The target was a DUF2283 domain-containing protein from Actinomycetes.

Target sequence: MRIEYDASANMAYIYLVDKIAPGEAVRQVPAEDNTAILDYDSDGRLLGIELFSARRRLHPELLSSADRIDGEPRQPSV

Starting binder sequence: QPRREVTRVFRRLLAAAKKRVRRSRAGELEEEEDPGAPDSLANIRRLIAELRRAAGSNDDLFEIYMTDFLAHAAAND

The two are predicted to dock like this:
């Protein structure tokens, strides 16, 4: 499980699998009050969760450990 | 990011709108604005059009993002 966090937009993505291939998330289900989107594959398996208002919805420890995506992406050579 | 382009556009849209709302509440919006500024109305309209285009035929996805945008652009985070 890993988390991506965009601080400028206050949004996060929780990956429940290591990768989500292009086109694999075919169904999006809004959570109550539209604060999250649950992404499912074609077999109905949960792939990840997109969170709006991330600073309010995620524990600070998760935000501090999340991969930051609100600036230049980190591009390691490996 | 399973929808990298759509989500990237949405993040820019939400950030621009939040900045504009904060400036509006602080009385910092000018009568004449630079239409190229990130938080200009012209740029916000352009980003909404980009979101529509990036969502393509997925009207449900576009509605989810627009509902969130309208609900939270002015929210205090």
């Amino acid at each position: 499980m890993r988390i991506e966090y965009d601080a400028s937009a206050n949004m996060a993505y929780i990956y429940l699998v290591d990768k989500i291939a292009p086109g694999e998330a075919v169904r999006q289900v809004p959570a109550e009050d539209n604060t999250a989107i649950l992404d499912y594959d074609s077999d109905g398996r949960l792939l990840g969760i997109e969170l709006f208002s991330a600073r309010r919805r995620l524990h600070p420890e998760l935000l501090s450990s999340a991969d930051r995506i609100d600036g230049e992406p980190r591009q390691p050579s490996v | 990011q399973p929808r990298r382009e759509v989500t990237r556009v949405f993040r820019r849209l939400l950030a621009a709108a939040k900045k504009r709302v904060r400036r509006s509440r602080a009385g910092e919006l000018e009568e004449e604005e630079d239409p190229g500024a990130p938080d200009s109305l012209a740029n916000i309209r352009r980003l909404i059009a980009e979101l529509r285009r990036a969502a393509g035929s997925n009207d449900d996805l576009f509605e989810i993002y627009m509902t969130d945008f309208l609900a939270h652009a002015a929210a205090n985070d």

All structures and outcomes described here were predicted by a structural model and have not been verified by measurement.

The first candidate carried R11P/A15F/Y65M/H72N. Binder Arg11 had formed a salt bridge with target Asp6, Ala15 had rested on target Ser8 and Ala9, Tyr65 had hydrogen-bonded to target Glu50, and His72 had grazed target Asn34. Predicted affinity trailed that of the starting design. No reliable pose emerged; proline may have disrupted helix 1, although its effect was not isolated.

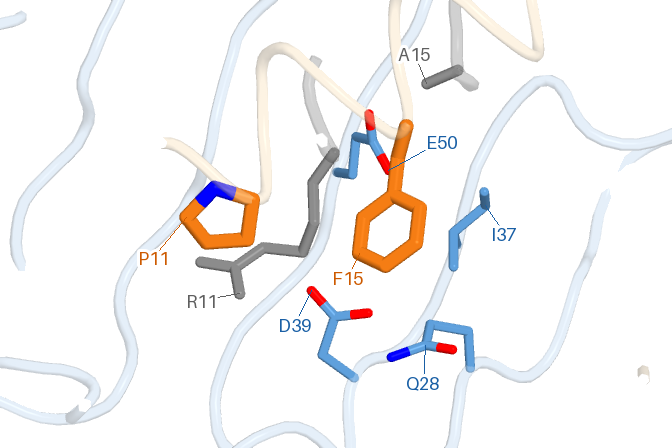
R11P/A15F near target Gln28, Ile37, Asp39 and Glu50, with the previous binder overlaid on the new pose (old side chains gray, new orange, target residues blue). Dashes in these pictures mark polar contacts in a single prediction; the discussion ignores those that don't recur across predictions.

P2L replaced a binder loop proline that lay against target Tyr13, Ile20 and Ala25. The candidate was predicted to underperform the running best. Its placement was uncertain, so contacts offered no explanation.

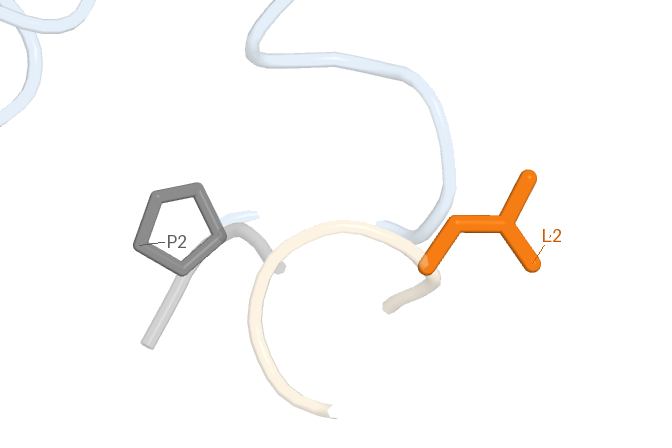
P2L, with the previous binder overlaid on the new pose.

L61H altered a leucine in binder helix 3 that leaned on target Gln28. The change hurt modelled binding. The complex was poorly defined, and the more polar ring may have been an inadequate substitute for aliphatic packing.

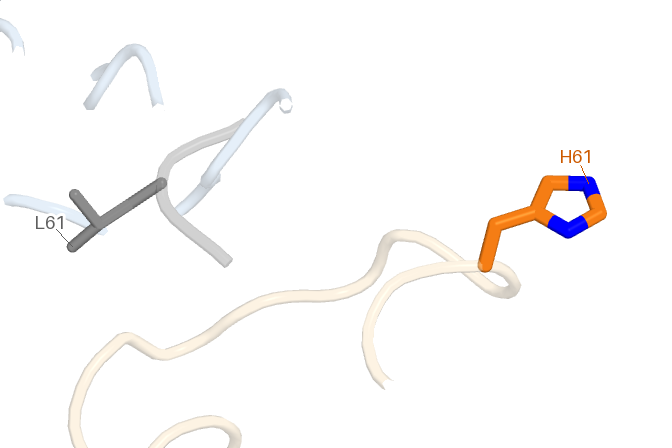
L61H, with the previous binder superposed on the new pose.

In I64M/D77Y, binder Ile64 had contacted target Pro30 and Ile37, and the terminal Asp77 had hydrogen-bonded to target Asn10. Computed affinity fell below that of the running best. Without a dependable pose, neither mutation could be singled out.

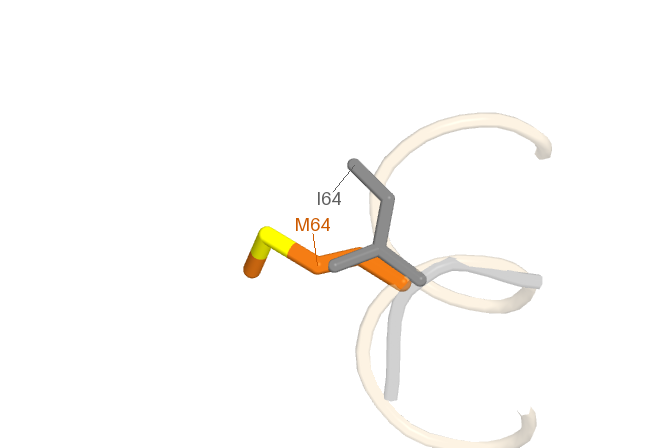
I64M, with the previous binder overlaid on the new pose.

F10S removed a ring in binder helix 1 that covered target Met11 and Phe52. Against the running best, it was predicted to underperform. No clear binding mode emerged, plausibly because a small, polar serine could not cover this hydrophobic patch.

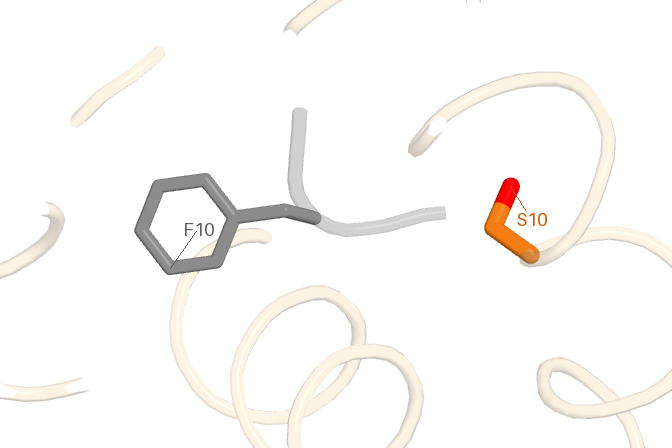
F10S, with the previous binder superposed on the new pose.

R3M/T7R changed helix 1, where binder Arg3 had formed salt bridges with target Asp39 and Glu50, and Thr7 had hydrogen-bonded to that glutamate. The change greatly helped predicted binding and was carried forward. Met3 lay against target Ala25 and Gln28, while Arg7 stretched across target Tyr13 and Glu50 and paired with Asp39. Position 7 may have presented arginine better to the acidic patch, though neither mutation was tested alone.

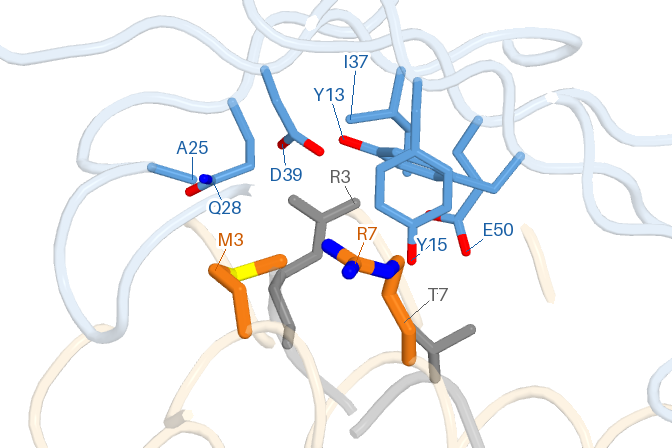
R3M/T7R with target Tyr13, Ala25, Gln28, Asp39 and Glu50.

M3H/R7Y/F10S/R11K replaced both new residues, along with binder Phe10 on the hydrophobic patch and Arg11 opposite target Asp6. Expected affinity lagged far behind that of the running best. The pose was unreliable; losing the Arg7 charge may have compounded the cost already seen for F10S.

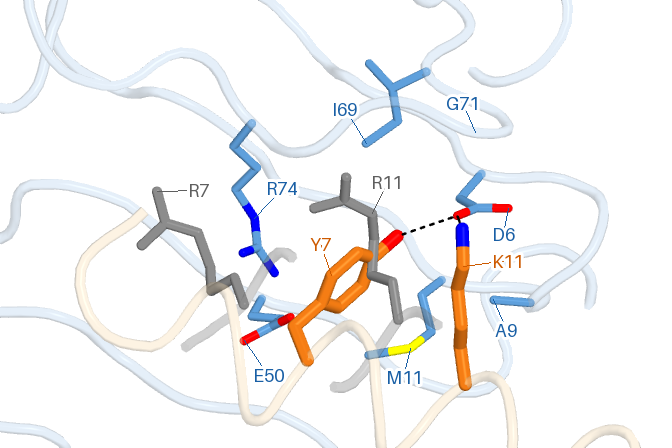
R7Y/R11K with target Asp6, Met11, Glu50 and Ile69.

A15R/D77L changed binder Ala15, beside target Ser8 and Ala9, and Asp77, hydrogen-bonded to target Asn10 and Arg55. The pair was predicted to underperform the running best by a wide margin. Arg15 gained a salt bridge to target Asp6, but Leu77 made no lasting contact and binder Lys18 left target Ala9. These losses probably outweighed the new bridge.

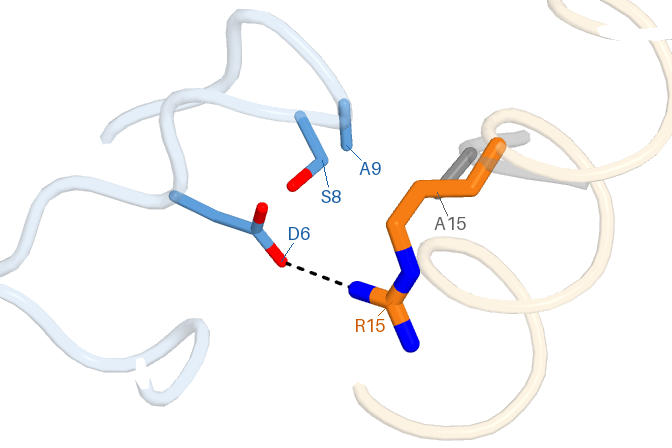
A15R with target Asp6, Ser8 and Ala9.

D60R reversed the charge of a binder helix 3 residue that had no persistent target contact. The change helped modelled binding and was retained. Arg60 hydrogen-bonded to the backbone of target Gln28, and binder Ala71 settled against target Asn34. The long donor side chain presumably reached a partner unavailable to aspartate.

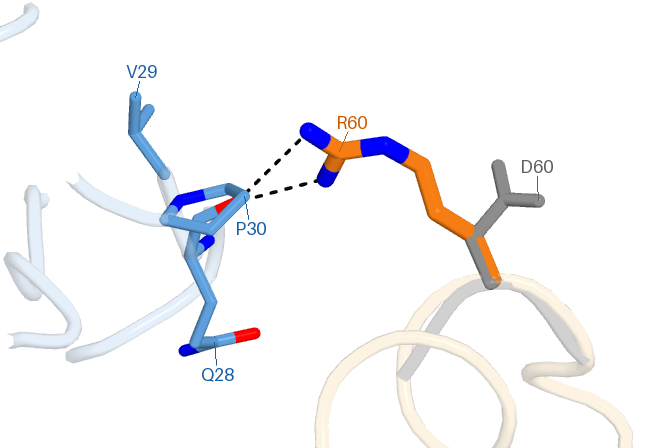
D60R with target Gln28, Val29 and Pro30.

In M3Q/D77N, binder Met3 had touched target Gln28, and Asp77 had hydrogen-bonded to target Asn10, Ser53 and Arg55. Predicted affinity fell far short of the running best. Gln3 bonded to the backbone of target Ala25, whereas Asn77 kept only a backbone bond with target Asn10. The thinner terminal network may have contributed.

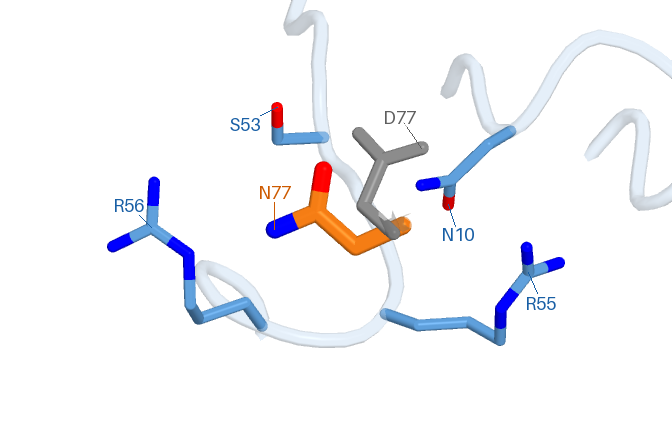
D77N with target Asn10, Ser53, Arg55 and Arg56.

R7P removed the binder arginine that engaged target Tyr13, Asp39 and Glu50. In the model, it greatly underperformed the running best. Pro7 only brushed target Glu50, and probably strained helix 1 besides forfeiting the salt bridge.

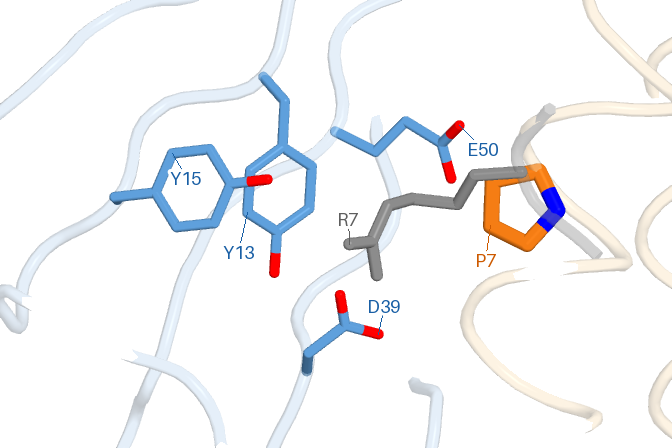
R7P with target Tyr13, Tyr15, Asp39 and Glu50.

L61S shortened the binder side chain resting on target Gln28. The change severely hurt predicted binding. Ser61 hydrogen-bonded to the same glutamine, which apparently did not compensate for leucine's nonpolar packing.

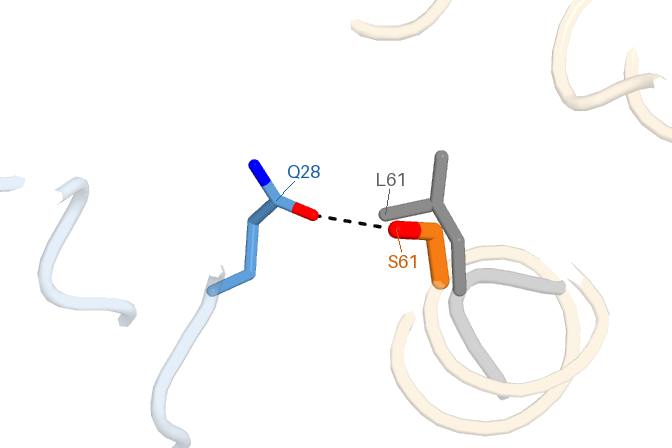
L61S with target Gln28.

R7M/R12A/I64W/Y65F altered binder Arg7 at the acidic patch, Arg12 against target Arg74, Ile64 against target Gln28, Pro30 and Ile37, and Tyr65 against target Ile37 and Glu50. Computed affinity was far below that of the running best. No trustworthy pose was obtained. The lost charge, bulky tryptophan and missing tyrosine hydroxyl were all possible causes.

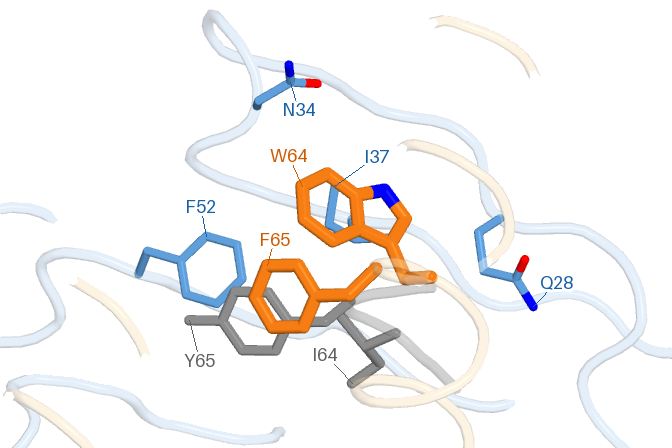
I64W/Y65F near target Gln28, Asn34, Ile37 and Phe52, with the previous binder overlaid on the new pose.

R12M/K18L/R60P/D68S replaced binder residues that contacted target Arg74, Ala9, Gln28 and Phe52, respectively. The set was predicted to perform much worse than the running best. Leu18 and Ser68 kept their partners, and Ser68 added a bond to the backbone of target Asn34, but Met12 and Pro60 disengaged. Proline may also have destabilized helix 3.

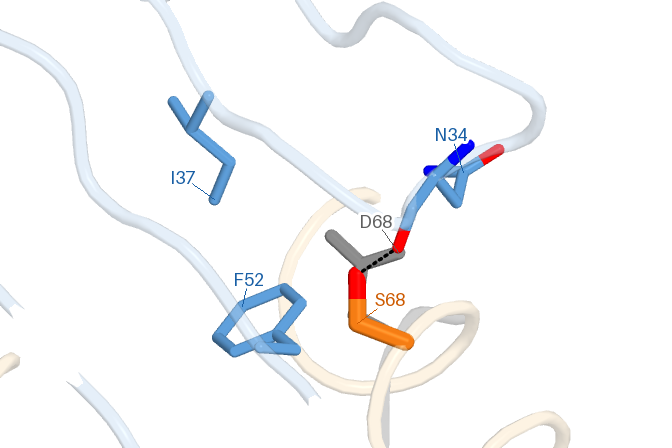
D68S with target Asn34, Ile37 and Phe52.

T67L changed a binder helix 3 threonine that only skimmed target Asn34. The mutation hurt computed binding. Leu67 found no stable partner and binder Ala71 lost its contact with target Asn34, suggesting that added hydrophobicity was of little use here.

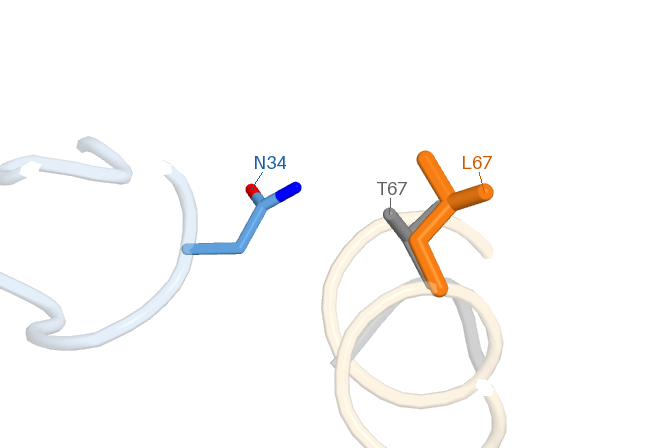
T67L with target Asn34.

In Q1N/L61R, binder Gln1 had touched target Pro22, and Leu61 target Gln28. Modelled affinity trailed that of the running best. Asn1 added a bond to the backbone of target Ile20, and Arg61 formed salt bridges with target Asp39 and Glu50. Binder Arg7, however, lost its own bridge, so the two arginines may have competed for one patch.

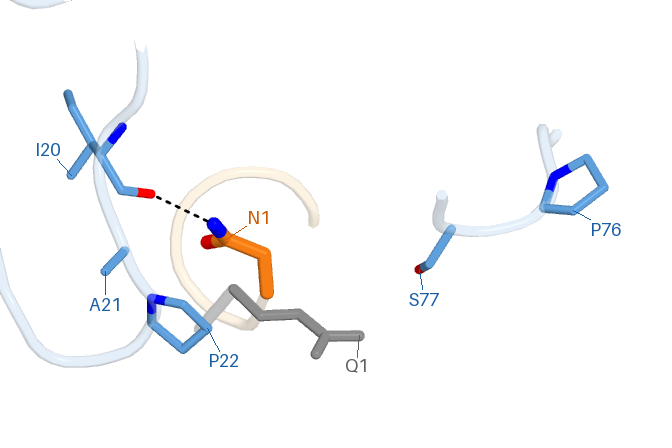
Q1N with target Ile20, Ala21 and Pro22.

R7M/A15L/R60Y/Y65R replaced binder Ala15, beside target Ser8 and Ala9, together with Arg7, Arg60 and Tyr65, the polar partners of target Asp39, Gln28 and Glu50. The set was predicted to underperform the running best heavily. The binder could not be placed with confidence, perhaps because several anchors were removed together.

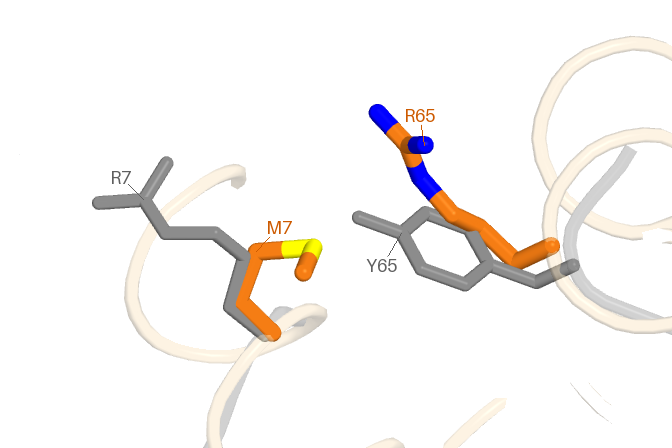
R7M/Y65R, with the previous binder superposed on the new pose.

In P2D/D68M/F69L/A71S, binder Pro2, Asp68 and Ala71 had touched target Pro22, Phe52 and Asn34, respectively, while Phe69 had no regular partner. The change helped predicted binding, and all four mutations were kept. Met68 spread across target Pro30, Asn34, Ile37 and Phe52, and Ser71 hydrogen-bonded to target Asn34; binder Asp2 and Leu69 made little or no contact. Methionine plausibly suited this largely nonpolar surface better than a carboxylate, although its contribution was not isolated.

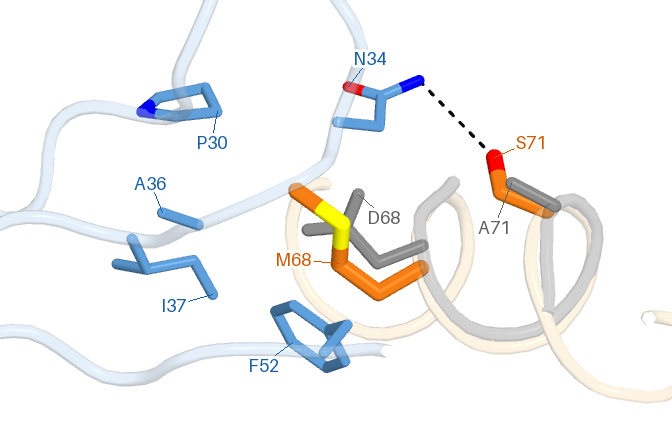
D68M/A71S with target Pro30, Asn34, Ile37 and Phe52.

L14A/L61F exchanged the binder leucines that lay against target Met11 and Gln28. Expected affinity dropped far below that of the running best. Ala14 scarcely reached target Met11, Phe61 stayed on target Gln28, and binder Arg7 lost its salt bridge. Binder Ala15 and Lys18 also lost contacts with target Ser8 and Ala9, respectively, suggesting that helix 1 was less well seated.

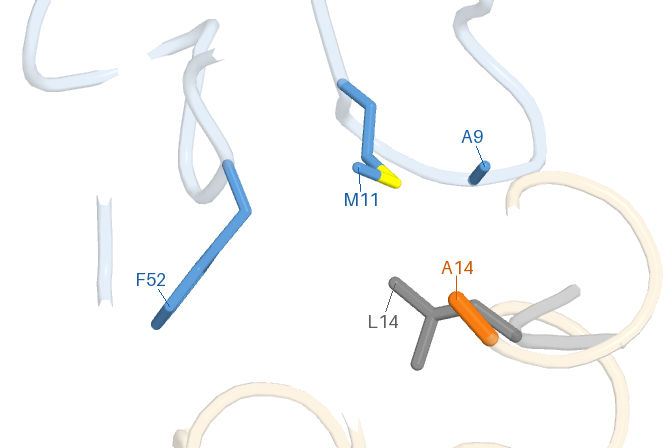
L14A with target Ala9, Met11 and Phe52.

The best design overall carried P2D/R3M/T7R/D60R/D68M/F69L/A71S. It was predicted to bind far better than the starting design, with a confidently modelled interface.

Final binder sequence: QDMREVRRVFRRLLAAAKKRVRRSRAGELEEEEDPGAPDSLANIRRLIAELRRAAGSNDRLFEIYMTMLLSHAAAND

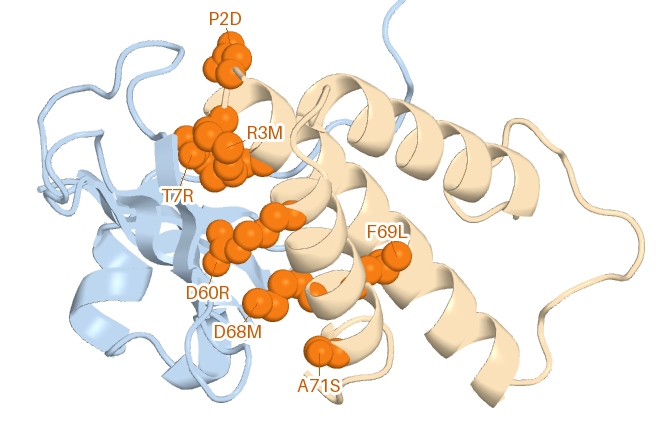
The final complex, with the target pale blue, the binder pale orange and side chains that differ from the start shown as orange spheres.

The predictions favored a binder whose helices 1 and 3 combined hydrophobic packing with well-placed polar groups. On helix 1, Phe10 and Leu14 supplied large nonpolar side chains over target Met11, with Phe10 also reaching target Phe52. Arginine at position 7, accompanied by methionine at 3, served target Asp39 and Glu50, while binder Arg11 paired with target Asp6. On helix 3, the preferred arrangement had a long hydrogen-bond donor at 60, aliphatic residues at 61 and 64, tyrosine at 65 for target Glu50, a flexible nonpolar residue at 68 and a small hydroxyl at 71. A terminal aspartate at 77 engaged target Asn10 and Arg55.

Single mutations supported the choices at positions 7, 10, 60 and 61 most directly; the others rested on combined mutations and modelled contacts. The predictions disfavored proline within either helix, serine in place of Phe10 or Leu61, histidine at 61 and leucine at 67. Every candidate that replaced Asp77 also fared worse, as did the one that directed a second arginine at the acidic patch.